Engineer: The target is the bacterial large ribosomal subunit protein uL29.

Target sequence: MKASELRKLSIDELRKKERELKENLFRLKFKLATGDLENTAQIRETRRDIARIKTILREYELEGQYGK

Starting nanobody, numbered sequentially along the chain: QVQLQESGGGLVQPGSSLRLSCAASGFTFSDYDMHWVRQAPGKGPEWVSIISDDGSRANYATSVKGRFSISRDNPSKTLYLQMNSLRPEDSAVYYCARDPGDDDVINVAGILVDYRGQGTQVTVSS

Folding the sequences together gives this model.
């Protein structure tokens, strides 16, 4: 998911998305460990999306705006 | 410096229980999912279990499911593996391993890890 798309989300939506991505990432790690993951790039892509969300949330924190 | 140190291994009889510990230091333990992996003589490394960073989720290899239980205590930076109903085929060196960030550093048992400990020996013999 592109950063531009993530920046359209509210702080609450971003936190929800981060939780959902962390849950999916954990499932992908299990699939990798059991040999059931065909596309290993999904793990890296999911980690990158989580990192993008964290960056955006930190920017809101530095701006002193919450709840948007 | 990331450090992981396993302990609690030993020589036990089949059907026994052991609890392994892994002491973590040099990183924010609560930010990382953690694994247990093991390596028996003459075999490649085998993934055993994963636990989520907050401890709310765990998964196990089919070979240990129902007998082993992974847990963590984030305040004490400690990872655990409770091993029940031990069998001779469980004999191995057991390693705790940190799940990595973005880049691949180590491929252990088909999983990507960036750090592991020196291991603790578990021997199950009748």
């Amino acid at each position: 998911m592109k950063a531009s798309e993530l920046r359209k989300l509210s702080i609450d939506e971003l936190r929800k998305k981060e939780r959902e991505l962390k849950e999916n990432l954990f499932r992908l790690k299990f699939k990798l460990a059991t040999g059931d993951l065909e596309n290993t790039a999904q793990i890296r892509e999911t980690r990158r999306d989580i990192a993008r969300i964290k960056t955006i949330l930190r920017e809101y924190e530095l701006e002193g705006q919450y709840g948007k | 410096q990331v450090q992981l140190q396993e302990s609690g291994g030993g020589l036990v009889q089949p059907g026994s229980s052991l609890r392994l510990s892994c002491a973590a230091s040099g990183f924010t333990f609560s930010d990382y999912d953690m694994h247990w992996v093991r390596q028996a003589p003459g075999k490649g490394p085998e993934w055993v279990s994963i636990i989520s960073d907050d401890g709310s989720r765990a998964n196990y290899a089919t070979s240990v499911k129902g007998r082993f239980s992974i847990s963590r205590d984030n305040p004490s930076k400690t990872l655990y593996l409770q091993m029940n109903s031990l069998r001779p085929e469980d004999s191995a060196v057991y390693y705790c391993a940190r799940d990595p960030g973005d880049d691949d550093v180590i491929n252990v048992a088909g999983i990507l890890v960036d750090y592991r400990g020196q291991g603790t020996q578990v021997t199950v013999s009748s």

Analyst: Every structure and binding outcome here is a computed prediction, with no assay behind it.

Engineer: The first step is P100->L, in the binder's CDR3. What happens?

Analyst: Predicted affinity decreases. The backbone of P100 hydrogen-bonds to target R47, and with leucine the model cannot place the binder reliably. Proline's rigid ring may help hold the loop in shape, so P100 stays.

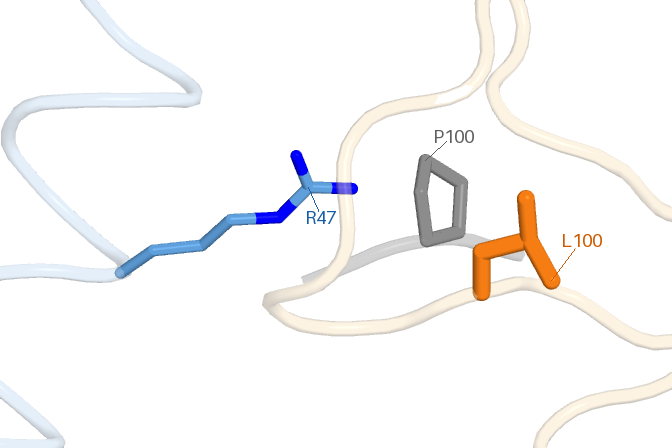
P100->L near target R47, with the old side chain in gray, the new one in orange and the target in blue. These views use one predicted model apiece and draw its polar contacts as dashes; the description keeps to bonds found in a majority of the models.

Engineer: What about D33->G, in CDR1?

Analyst: That variant is less likely to bind, by the model. Binder D33 forms a salt bridge with target K29. Glycine has no side chain to pair with the lysine, which may be why no dependable pose emerges.

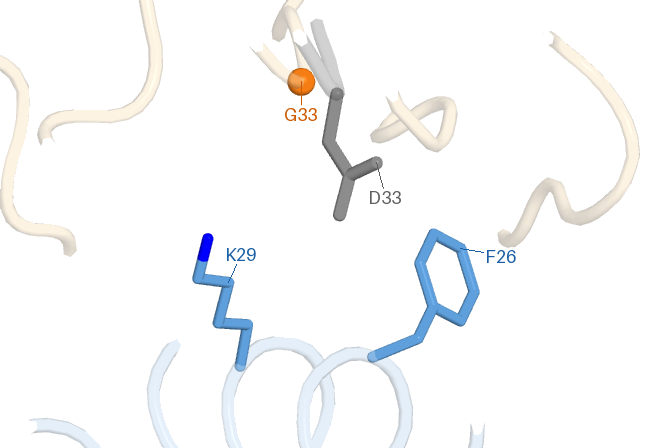
D33->G beside target F26 and K29.

Engineer: And D33->R/D99->V, across CDR1 and CDR3?

Analyst: The modelled interface deteriorates. Both binder aspartates pair with target K29, and D99 also pairs with target R47. The swaps remove both negative charges and add a positive one, leaving the pose uncertain. Charge mismatch is a plausible cause, though this step cannot divide the blame.

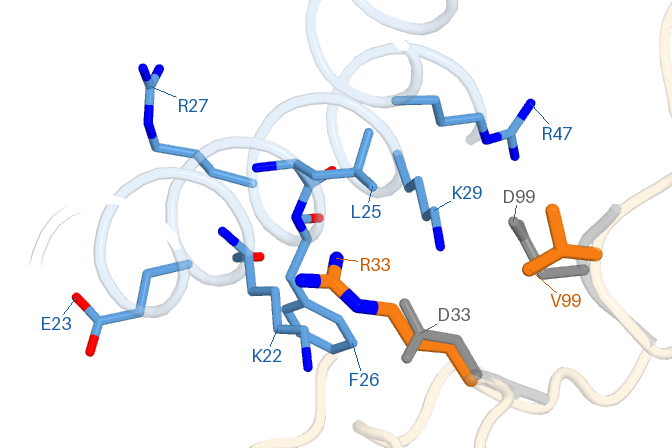
D33->R/D99->V laid onto the earlier design's pose, with target residues including F26, K29 and R47.

Engineer: How does I51->F in CDR2 fare?

Analyst: It lowers predicted affinity. Binder I51 only grazes target F26, so its contacts do little to explain why the variant has no settled pose. The larger ring might disturb the nanobody's own packing.

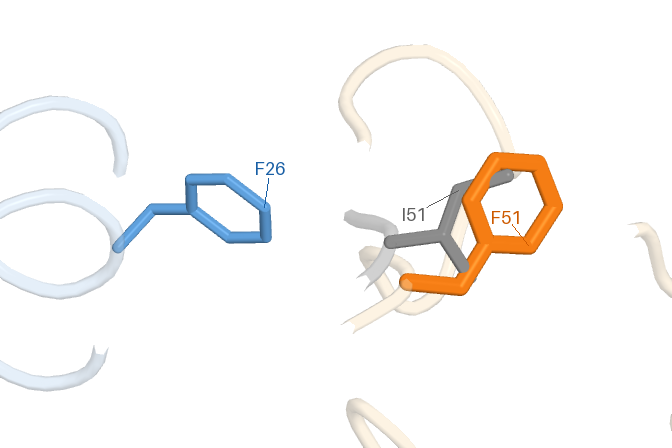
I51->F near target F26.

Engineer: What does D99->N do in CDR3?

Analyst: By the model, binding becomes less likely. Binder D99 rests against target K29 and forms salt bridges with it and target R47, whereas the asparagine variant cannot be placed with confidence. The two side chains are nearly the same size, which suggests that the charge itself matters.

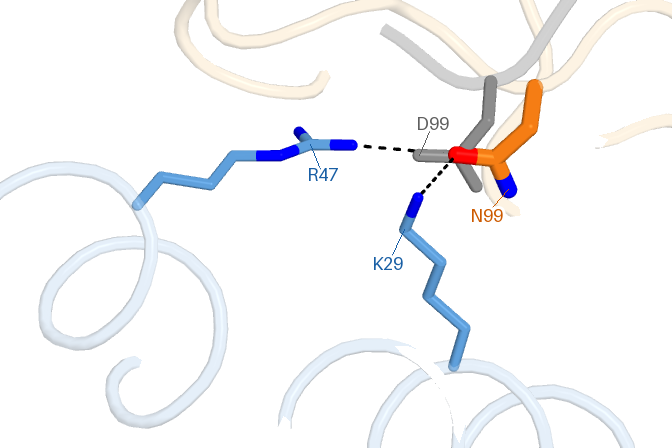
D99->N with target K29 and R47.

Engineer: And I50->Y, in CDR2?

Analyst: Predicted affinity falls, so the starting sequence remains the best design so far. Binder I50 lies against target F26 and K29. With tyrosine there is no reliable pose, perhaps because a space that suits a branched aliphatic side chain cannot take a long ring with a polar tip.

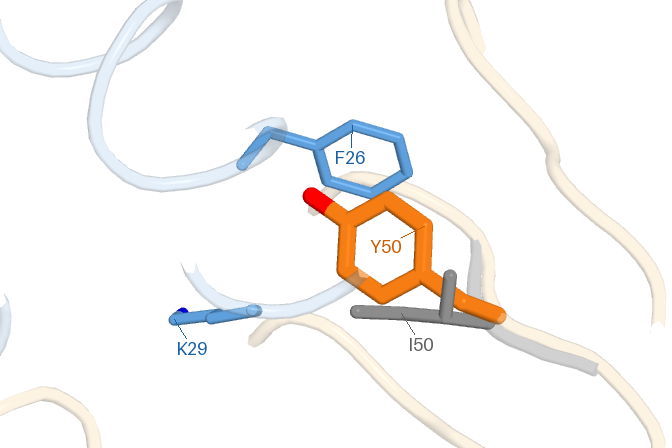
I50->Y laid onto the earlier design's pose, beside target F26 and K29.

Engineer: What comes of N107->R/L112->N, both in CDR3?

Analyst: Predicted affinity increases, and this becomes the best design so far. Binder N107 has no lasting contact with the target, while the longer arginine brushes target L32 and T40. At binder position 112, leucine's packing against target L32 gives way to light contacts with target L32, I43 and R47. Such faint contacts hardly explain the gain, and this step alone credits neither swap. Both carry forward.

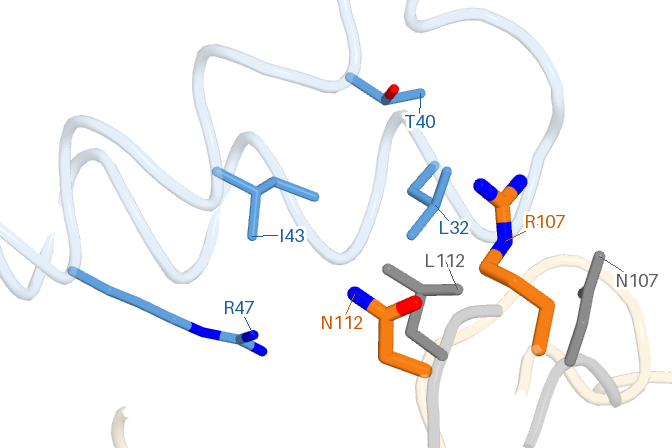
N107->R/L112->N with target L32, T40, I43 and R47.

Engineer: On that design, what does R107->G do?

Analyst: The modelled interface deteriorates sharply. Binder R107 touches target L32 and T40 only lightly, yet with glycine the whole pose becomes uncertain. The loss is larger than those contacts suggest, and added flexibility in CDR3 may contribute. R107 stays.

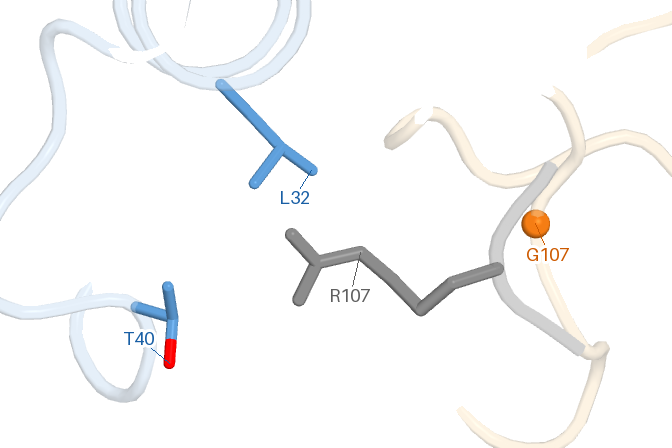
R107->G near target L32 and T40.

Engineer: How about N59->F, in CDR2?

Analyst: The modelled interface improves. Binder N59 sits against target F30 alone, while phenylalanine reaches target F26, R27 and F30. Its ring probably covers this aromatic patch better than a small polar amide can. Binder R57 now lies near the like-charged target R27, but the net result is favorable, and F59 joins the best design so far.

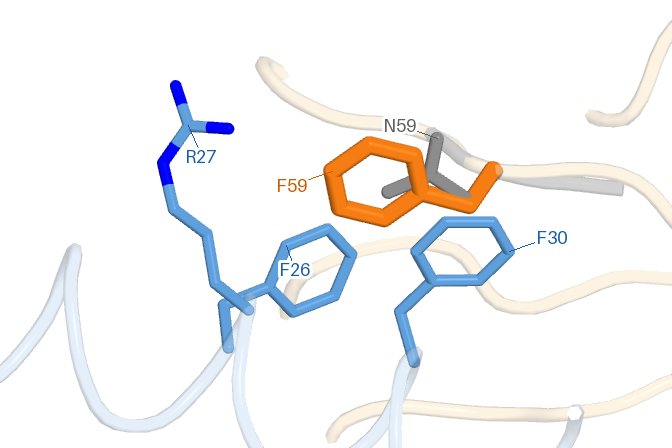
N59->F with target F26, R27 and F30.

Engineer: What happens with N112->L, which restores the starting residue in CDR3?

Analyst: Predicted affinity decreases. Leucine packs against target L32, which binder N112 merely skims, so closer contact does not bring a better result here. This isolates position 112 and supports keeping asparagine. A polar residue may suit the loop's shape or exposure, though the contacts do not show why.

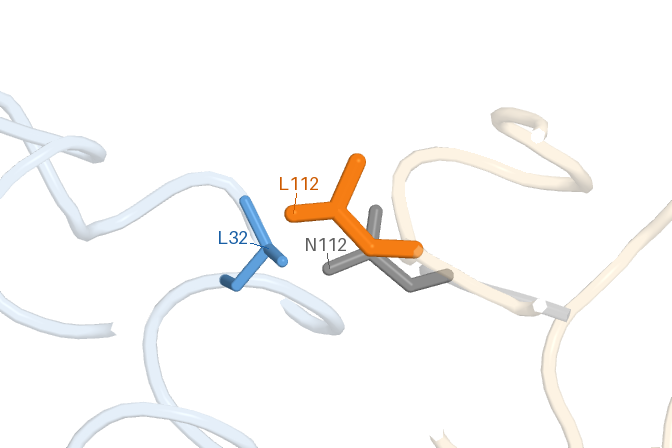
N112->L beside target L32.

Engineer: And D102->Y/I111->V, also in CDR3?

Analyst: Predicted affinity is essentially unchanged. Tyrosine lies against target R47, where binder D102 makes only glancing contact, and valine meets target A33 just as binder I111 does. The swaps could each be neutral or could offset one another. Neither is kept.

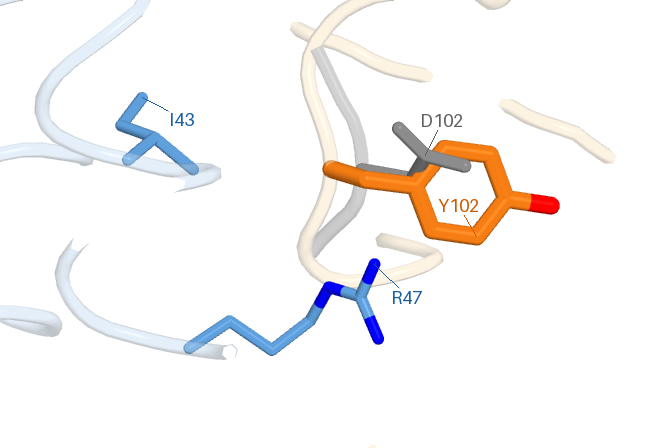
D102->Y with target I43 and R47.

Engineer: What does N112->M give?

Analyst: A design that is less likely to bind, by the model. Methionine presses more closely on target L32 than asparagine does, and the backbone hydrogen bond from binder G101 to target R47 disappears. Both hydrophobic residues tried at binder position 112 thus trail asparagine, possibly because packing there shifts the loop unfavorably.

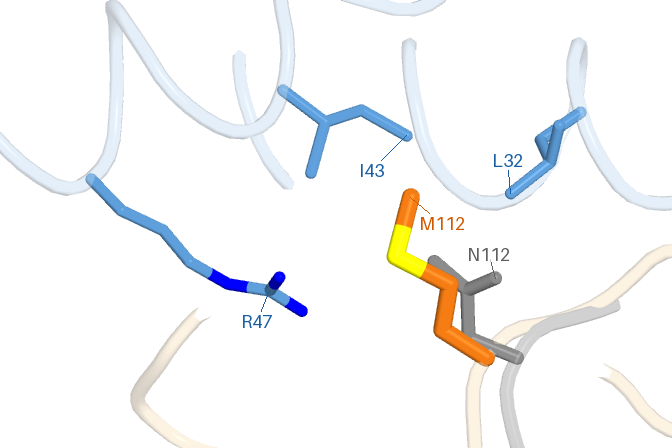
N112->M with target L32, I43 and R47.

Engineer: How does R107->Y compare?

Analyst: The modelled interface deteriorates. In the best design so far, binder R107 rests against target L32, and tyrosine does the same, so the contacts leave the difference unexplained. Arginine's charge or long, flexible reach may supply something that both tyrosine and glycine lack.

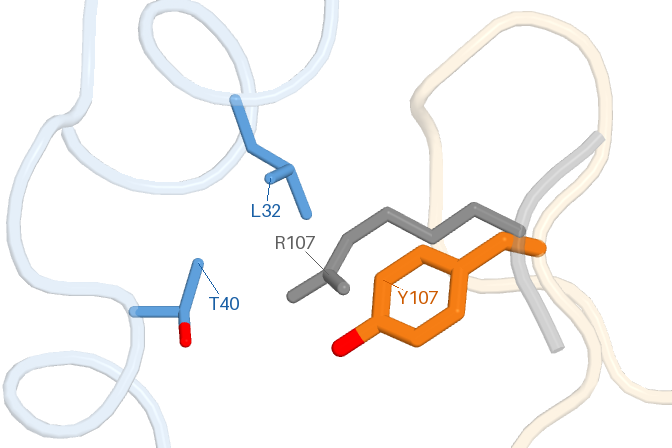
R107->Y near target L32 and T40.

Engineer: What about S52->M/D103->L, in CDR2 and CDR3?

Analyst: The model finds binding about as likely as before. Binder S52 contacts target F26, and methionine extends that to target K22 and E23. Neither aspartate nor leucine at binder position 103 holds a steady contact. The wider footprint brings no net benefit in this pair, and neither swap carries forward.

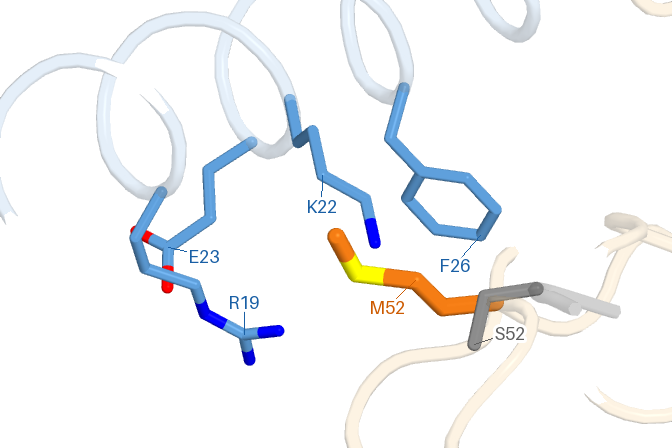
S52->M with target R19, K22, E23 and F26.

Engineer: And S52->Y/D103->V, at the same positions?

Analyst: Predicted affinity drops steeply. Before the swaps, binder S52 sits against target F26 and binder D103 has no stable partner; afterward there is no trustworthy pose. A rigid tyrosine may crowd a site that accommodates serine or flexible methionine, but valine could also distort CDR3. The two effects cannot be separated.

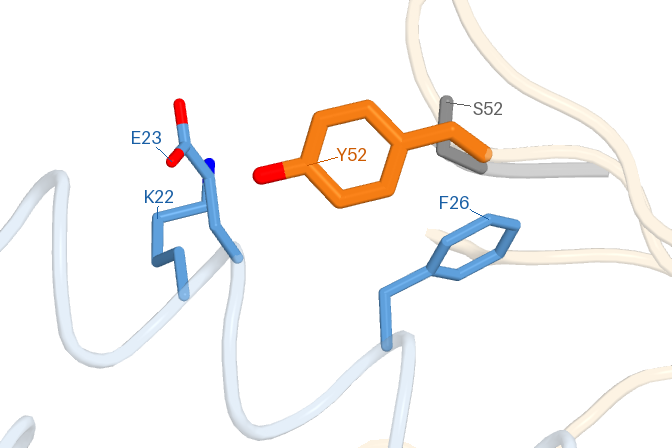
S52->Y with target K22, E23 and F26.

Engineer: What does V105->Y do in CDR3?

Analyst: Predicted affinity increases, making this the best design so far. Binder V105 has no persistent target contact, and tyrosine only brushes target R47. The larger changes are nearby: binder D102 gains a backbone hydrogen bond to target R47, and binder D103 gains salt bridges to target R47 and R48. Tyrosine may act indirectly, settling the loop so that its acidic stretch faces those arginines.

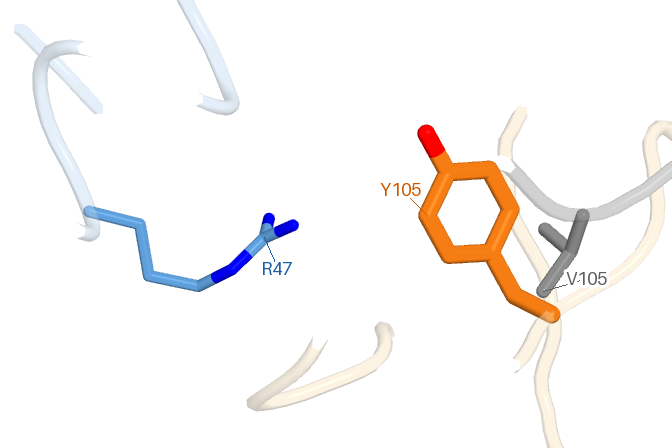
V105->Y near target R47.

Engineer: How does D33->K/D53->S fare, across CDR1 and CDR2?

Analyst: It is far less likely to bind, by the model. Binder D33 lies against target F26 and pairs with target K29, while binder D53 pairs with target K22. The swaps remove both acids and introduce a lysine that could repel target K29, and no reliable pose remains. This fits the earlier losses at binder position 33, although the share due to D53->S is unknown.

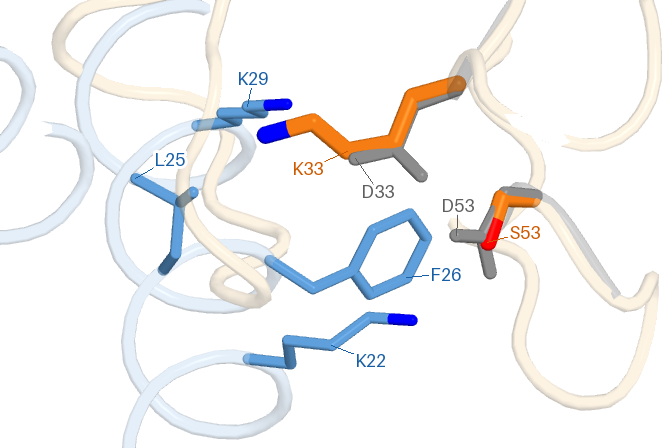
D33->K/D53->S laid onto the earlier design's pose, with target K22, L25, F26 and K29.

Engineer: Which design comes out best overall?

Analyst: The one carrying N59->F/V105->Y/N107->R/L112->N. By the model it is far more likely to bind than the starting design, and its interface is predicted with confidence.

Its sequence is: QVQLQESGGGLVQPGSSLRLSCAASGFTFSDYDMHWVRQAPGKGPEWVSIISDDGSRAFYATSVKGRFSISRDNPSKTLYLQMNSLRPEDSAVYYCARDPGDDDYIRVAGINVDYRGQGTQVTVSS

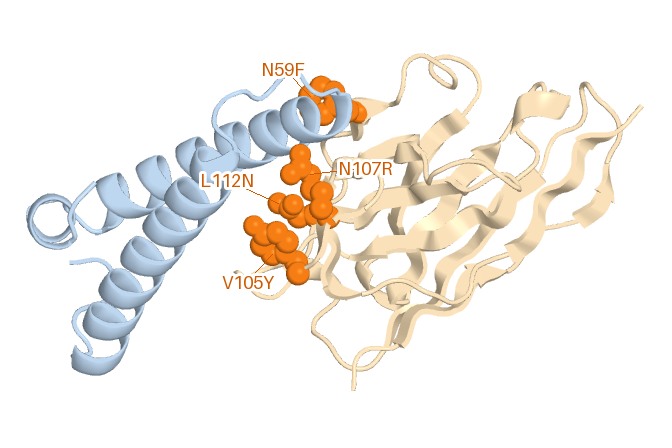
The whole final complex, with the target in pale blue, the binder in pale orange and the side chains that differ from the start as orange spheres.

Engineer: So what does this target want from a binder?

Analyst: The predictions favor hydrophobic packing on its helical surface, together with acidic side chains facing its lysines and arginines. Binder W47 in the framework, I50 and F59 cover the patch around target F26 and F30, with an aromatic ring preferred over asparagine at position 59. Binder S52 and R57 also meet target F26, while binder W47 and I111 cover target A33.

For charge, the predictions favor aspartates at binder positions 33 and 99, both paired with target K29; even the closely related asparagine falls short at 99. In the final model, binder D53 pairs with target K22 and binder D103 with target R47 and R48, though no single swap tests either. Elsewhere in CDR3, the preferred residues are tyrosine at 105, arginine at 107 and asparagine at 112, perhaps as much for the loop's shape as for their own contacts.

The predictions argue against removing or reversing the charges at binder positions 33 and 99, putting bulky rings at 50 or 51 and possibly 52, replacing P100 with leucine, and using glycine or tyrosine at 107. They also disfavor leucine and methionine at 112, where closer packing against the target comes with lower predicted affinity.